# Minibinder substitutions against RecX

The target is the regulatory protein RecX from Anaerobiospirillum.

Target sequence: MFGRPSYNKRQSFNGSKRSLDDSVPNAINYMVGLLAKREYSAKDLLDKTLKRYTSKAAHEALNTCIERGYQSDERYAQMLVRHIEFAYYGPMKLQFEAKRKGIDLSLINDCAQEVDWEALAYEALIKKYGLNHLDFEQGRKALAFLARRGFSSSSCMSALERLRQELQEQEDS

Starting binder sequence: DEELDRMRRVLYRILKRLLRAVDAAYEAGGEEGEARAETLMSQIRGTLSARRMVYKERERRAAQ

Structure prediction before any mutation:
Amino acid sequence: MFGRPSYNKRQSFNGSKRSLDDSVPNAINYMVGLLAKREYSAKDLLDKTLKRYTSKAAHEALNTCIERGYQSDERYAQMLVRHIEFAYYGPMKLQFEAKRKGIDLSLINDCAQEVDWEALAYEALIKKYGLNHLDFEQGRKALAFLARRGFSSSSCMSALERLRQELQEQEDS
Amino acid sequence: DEELDRMRRVLYRILKRLLRAVDAAYEAGGEEGEARAETLMSQIRGTLSARRMVYKERERRAAQ
Repeated sequence: MFGRPSYNKRQSFNGSKRSLDDSVPNAINYMVGLLAKREYSAKDLLDKTLKRYTSKAAHEALNTCIERGYQSDERYAQMLVRHIEFAYYGPMKLQFEAKRKGIDLSLINDCAQEVDWEALAYEALIKKYGLNHLDFEQGRKALAFLARRGFSSSSCMSALERLRQELQEQEDS
Repeated sequence: DEELDRMRRVLYRILKRLLRAVDAAYEAGGEEGEARAETLMSQIRGTLSARRMVYKERERRAAQ
């Protein structure tokens, strides 16, 4: 059983644009096949489809999939937010990924408006360092770690202060 | 695992059938054809969602 290396179906990879399929129904079926595996942003779905289909067929197919609700940037954005949270990344990473996938910033911000980024930064800190006292040098490295994950300076500082308070409360109980 | 792969394949076959049915409903036309197409598209969206969940679970188990 062959996988998806459908480049061998036509091996017109990169080679010739004139050998691209011009069939809108075929492009729709191709897009639905991708959408049956996961959500896609419109940009990502189109980019993949343009590798096999003419620009006209790909754009018409995309419009059809959007109109019929098979594709939704909103659902993709919701999935992206969940993935960012699950991986303990911050809002700047979310915005970077959303922009890369062609998702409007207002949409991604709406999808993420209930995310408690300060709590998430704290959880990322605990996951990395545990409930342990951090000396000055470790604190500096922890701030850099959280910043690299896309958390704001205020969220990073809040996470460290929360850790200090939790350790104090644990010690006092 | 094998049951998840069966479900994935079955849902895909249903999806392809529904896609053809939508095309047929639009070709039939009229208010009745359009209403049937809307119902079928709703079923397609549900089938897509179900298949994505099966695929995600299959990948999760394969990664463990």

All structures and outcomes described here are computed predictions, and none comes from an experiment.

## 1. What does V22->Y/Y55->I do to the starting binder?

Result: Predicted binding is far weaker. In the starting design, V22 on helix 1 grazes target R68, and Y55 on helix 2 rests against target K37. The mutant cannot be placed reliably, so its contacts are unknown and neither substitution can be blamed alone.

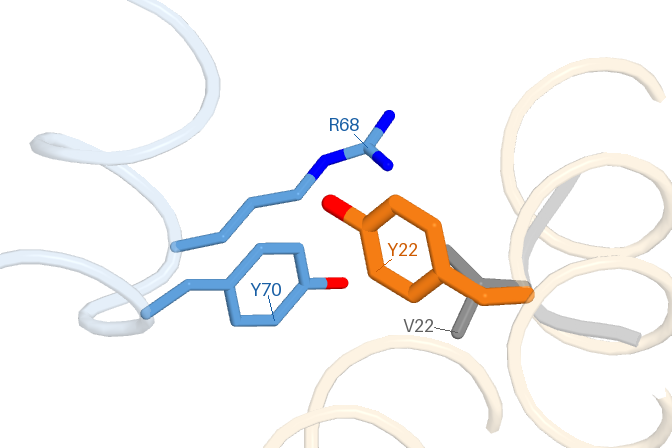
V22->Y is overlaid on the earlier pose near target R68 and Y70, with the old side chain gray, the new one orange and target residues blue. Dashes in these pictures mark polar contacts in a single prediction; some don't hold up in repeat predictions, and the text doesn't count them.

## 2. How does L19->Y fare?

Result: The mutant ranks far lower than the start. Binder L19, on helix 1, makes a hydrophobic contact with target V32. Tyrosine leaves no dependable binding arrangement, which suggests that a larger, more polar ring fits poorly here.

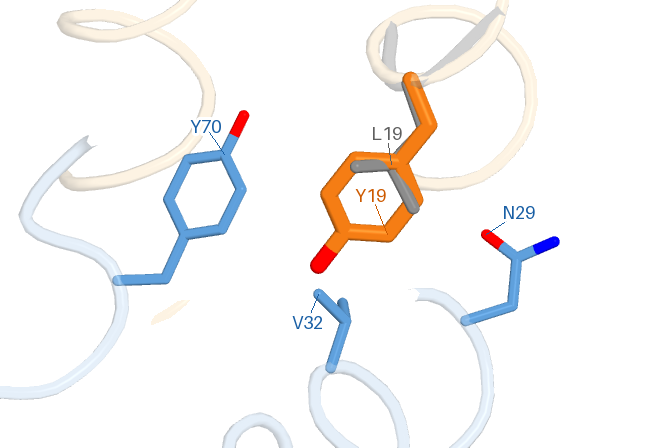
L19->Y is overlaid on the earlier pose beside target N29, V32 and Y70.

## 3. What happens with E34->R/R45->Y?

Result: Predicted affinity is much lower. Both positions lie on binder helix 2. E34 has no steady target contact, whereas R45 hydrogen-bonds to the backbone of target R68 and lies against target G69 and Y70. The mutant's placement is uncertain. Losing the arginine is the likelier cause, though this pair does not isolate it.

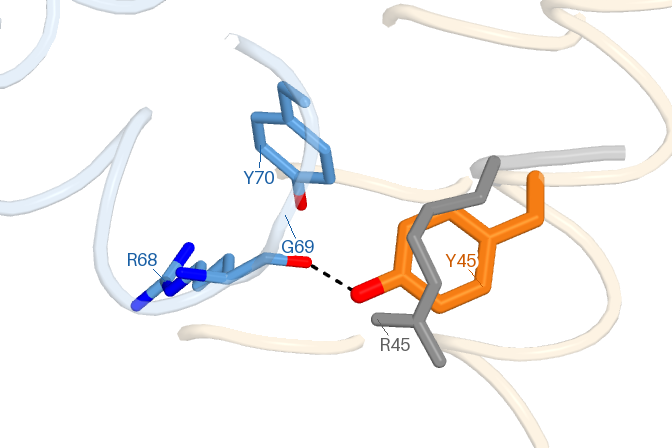
R45->Y is shown with target R68, G69 and Y70.

## 4. What is the effect of L15->F/R45->E?

Result: The pair is expected to hurt binding greatly, and no reliable complex emerges. Binder L15, on helix 1, ordinarily touches target V32. Phenylalanine adds bulk there, while glutamate at binder position 45 cannot donate arginine's hydrogen bond to the target backbone. Either change could be responsible.

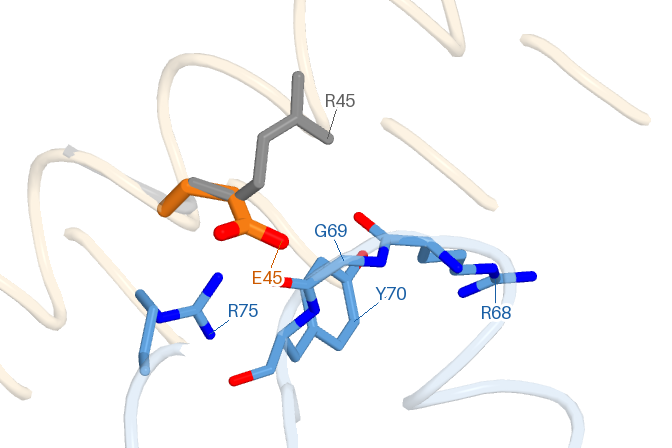
R45->E is overlaid on the earlier pose among target R68, G69, Y70 and R75.

## 5. How does L19->I/L48->F compare?

Result: It ranks far below the start. Binder L19 meets target V32, and L48 on helix 2 nestles among target L35, A36 and Y70. Both replacements are hydrophobic, yet the mutant has no trustworthy placement. Side-chain shape probably matters at one or both sites.

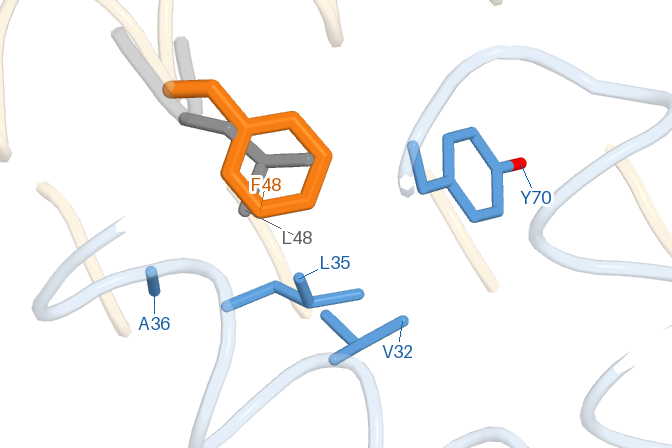
L48->F is shown with target V32, L35, A36 and Y70.

## 6. What does L40->Y/M41->E change?

Result: Predicted binding is much stronger, and this mutant becomes the working design. On binder helix 2, position 40 has no steady target contact as either leucine or tyrosine. E41 keeps methionine's contacts with target R68 and Y70 and adds a salt bridge to R68. A polar side chain plausibly suits this charged neighbor better, although a contribution from binder Y40 cannot be excluded.

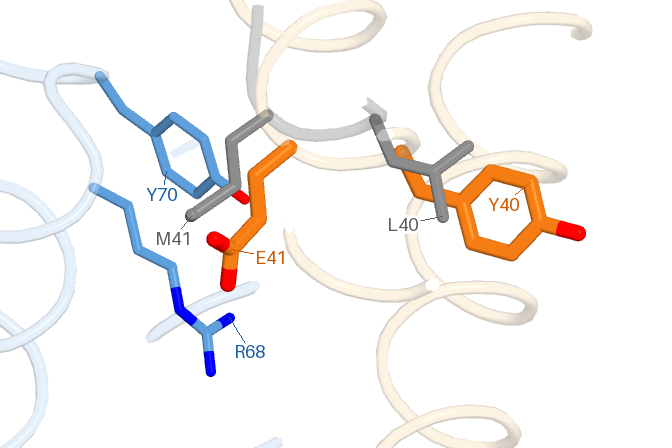
L40->Y/M41->E is shown with target R68 and Y70.

## 7. What does L15->F do alone?

Result: It is predicted to diminish binding sharply relative to the working design. Binder L15 sits against target V32, but with phenylalanine the binder cannot be confidently positioned. The substitution is unfavorable by itself, perhaps because the ring is too bulky for this contact.

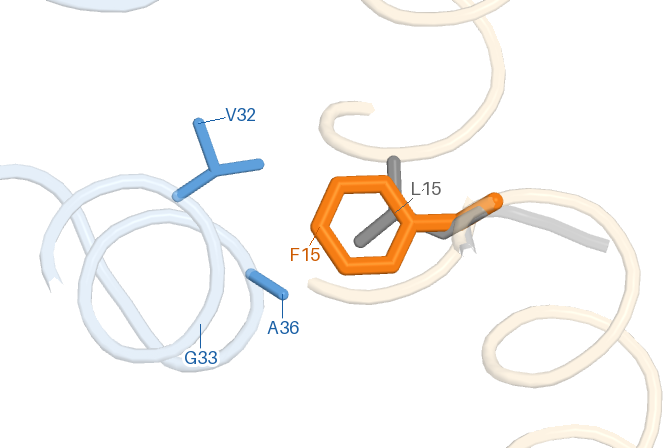
L15->F is shown with target V32, G33 and A36.

## 8. How does the design respond to L19->H?

Result: Predicted affinity is far lower. Histidine replaces the leucine that touches target V32, and the bound arrangement becomes uncertain. Together with the tyrosine mutant, this suggests that rings bearing polar groups are a poor match at binder position 19.

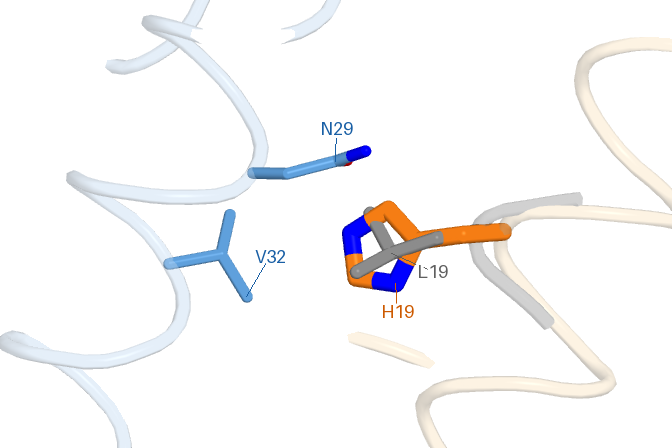
L19->H is overlaid on the earlier pose beside target N29 and V32.

## 9. What comes of E41->Q/K56->E?

Result: The mutant ranks higher and becomes the working design. Binder Q41 still lies against target R68 and Y70 but forms no salt bridge. Position 56, farther along helix 2, has no steady target contact before or after. The salt bridge thus appears dispensable, and a neutral polar side chain can serve at position 41. The contacts do not explain the gain, which could come from either substitution.

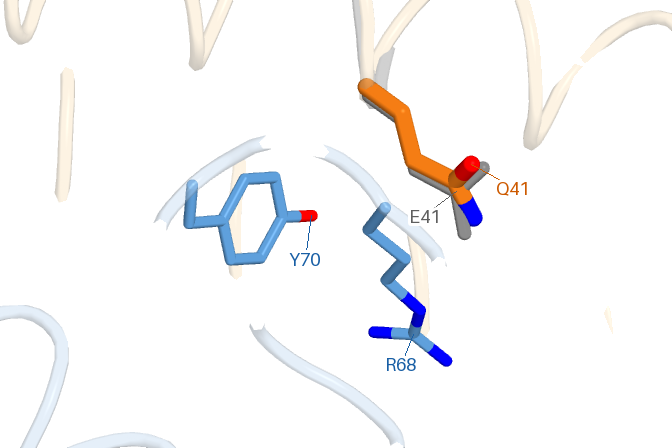
E41->Q is shown with target R68 and Y70.

## 10. Where does R52->K/Y55->E rank?

Result: It ranks lower than the working design. Binder R52, on helix 2, hydrogen-bonds to the backbones of target L35 and Y70. Lysine loses those bonds while keeping the contact with target R38 and the salt bridge to target E39. Binder Y55 leans on target K37, whereas glutamate only brushes target A36 and K37. The lost hydrogen bonds, the reduced packing or both may account for the decline.

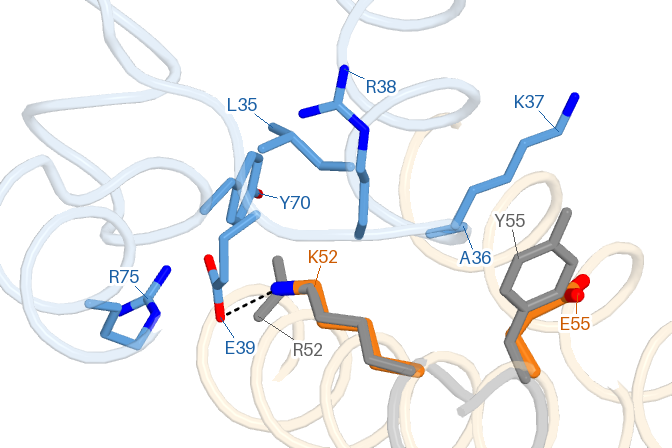
R52->K/Y55->E is shown with target L35, A36, K37, R38, E39, Y70 and R75.

## 11. What follows from Y12->F/V22->E?

Result: Predicted binding is much weaker. On binder helix 1, Y12 skims target G33, while F12 settles against target A36. Binder V22 lightly touches target R68 and Y70, while E22 forms a salt bridge with the former and a hydrogen bond with the latter. These added contacts do not explain the loss. One possibility is that taking glutamate out of water costs more than its new interactions repay.

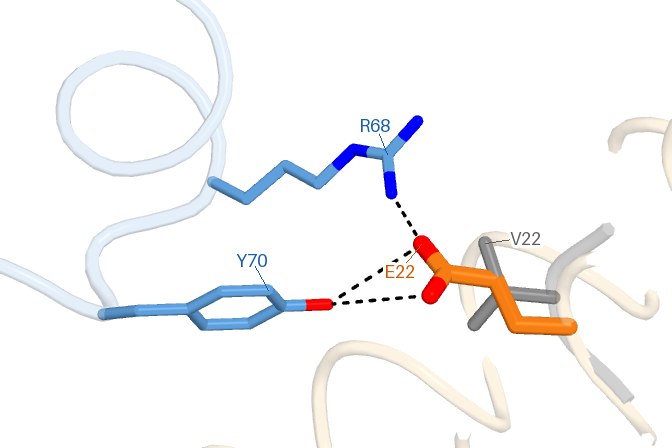
V22->E is shown with target R68 and Y70.

## 12. How does L19->V/Q41->V perform?

Result: Predicted affinity is lower. Binder V19 still reaches target V32, and V41 keeps the contact with target R68 but loses the one with Y70. Valine may be too short at position 41, though the smaller side chain at 19 could also contribute.

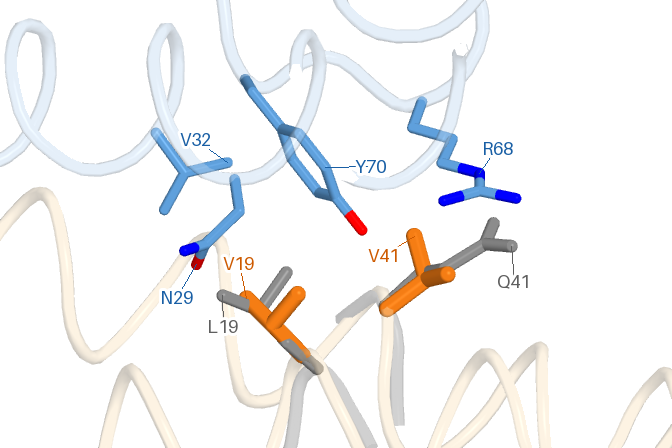
L19->V/Q41->V is shown with target N29, V32, R68 and Y70.

## 13. What does R51->A do?

Result: It is predicted to boost binding and is carried into the working design. Binder R51, on helix 2, touches target A36 and hydrogen-bonds to its backbone. Alanine keeps the contact without that bond. Meanwhile, binder R52 gains a backbone-to-backbone hydrogen bond with target A36 and loses its bond to the backbone of target Y70, and binder L19 now reaches target N29. The small side chain may let the helices settle more favorably on the target.

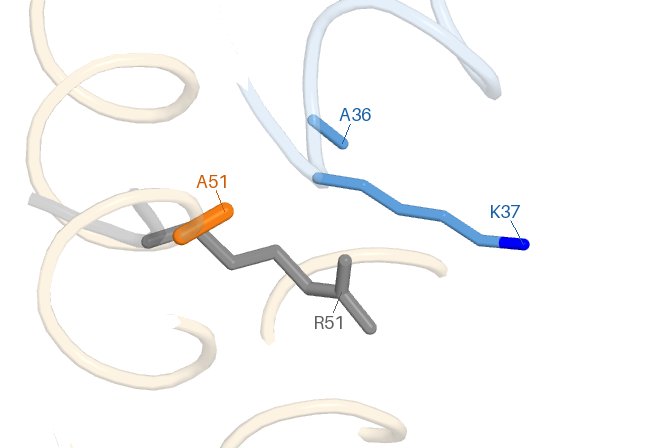
R51->A is shown with target A36 and K37.

## 14. What is the outcome of L48->Y?

Result: The mutant ranks far lower. Binder L48 fits among target L35, A36 and Y70, while the tyrosine version has no reliable placement. This largely hydrophobic site probably lacks room for an aromatic ring, a reading consistent with the earlier pair containing L48->F.

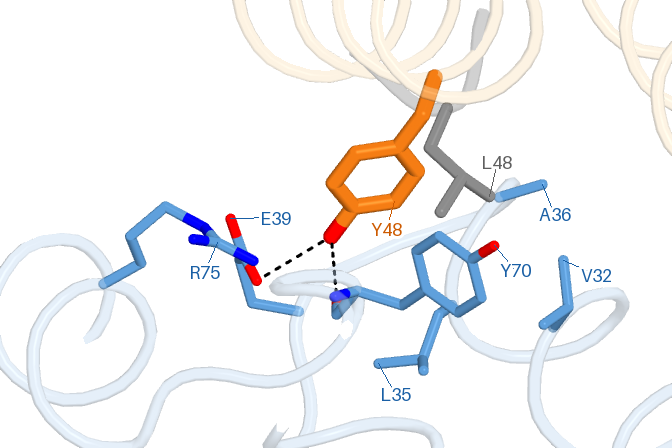
L48->Y is shown with target V32, L35, A36, E39, Y70 and R75.

## 15. How does R45->Y fare by itself?

Result: It is expected to hurt binding severely. Binder Y45 rests against target R75, giving up arginine's hydrogen bond to the target R68 backbone and its contacts with target G69 and Y70. Binder Q41 also loses touch with target Y70, although binder L19 gains it. Arginine seems to anchor helix 2 at this target loop, which fits both earlier pairs that replaced it.

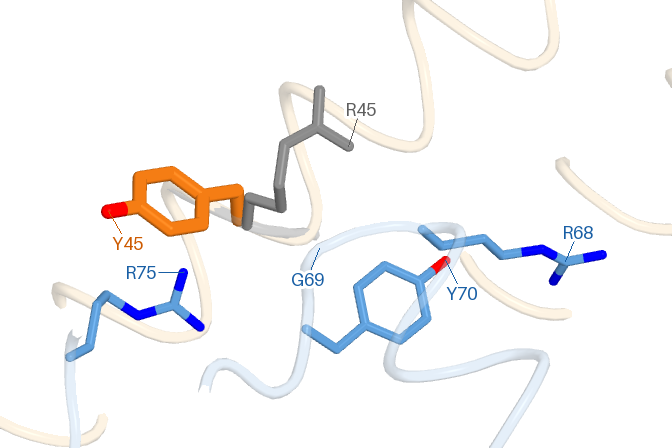
R45->Y is shown with target R68, G69, Y70 and R75.

## 16. What happens with R8->K?

Result: Predicted binding is about the same, and the working design keeps R8. Neither side chain makes steady contact with the target from this helix 1 position, and both are positively charged, which probably explains the similar ranking.

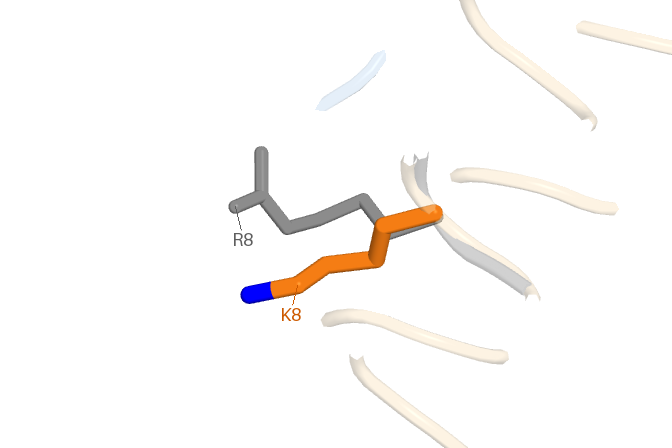
R8->K is shown with no target residue near enough to draw.

## Which design ranks highest overall?

The best design carries L40->Y/M41->Q/R51->A/K56->E relative to the start. Its predicted binding is far stronger, and its interface is modelled with confidence.

Final binder sequence: DEELDRMRRVLYRILKRLLRAVDAAYEAGGEEGEARAETYQSQIRGTLSAARMVYEERERRAAQ

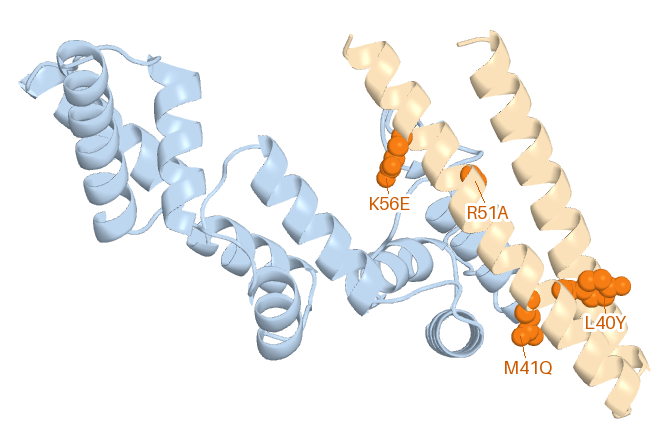
The whole final complex shows the target in pale blue and the binder in pale orange, with side chains that differ from the start as orange spheres.

## What does this target want from a binder?

The predictions favor leucines at binder positions 15, 19 and 48, covering the hydrophobic surface formed by target V32, L35, A36 and Y70. Binder Y12, I44 and Y55 add contacts with target A36, Y70 and K37, respectively, though none is varied alone.

They also favor arginine at binder positions 45 and 52, where it hydrogen-bonds to the target backbone. R52 additionally pairs with target E39, but the evidence is firmer for R45. Position 41 appears to suit a polar side chain long enough to reach both target R68 and Y70, such as glutamine, and position 51 does better with alanine than arginine. Binder Y40 and E56 accompany gains but have no demonstrated role of their own.

The predictions argue against aromatic rings in place of the interface leucines and against replacing R45. They also caution against judging a substitution by its polar contacts alone, since the mutant carrying E22 gains a salt bridge yet ranks far lower.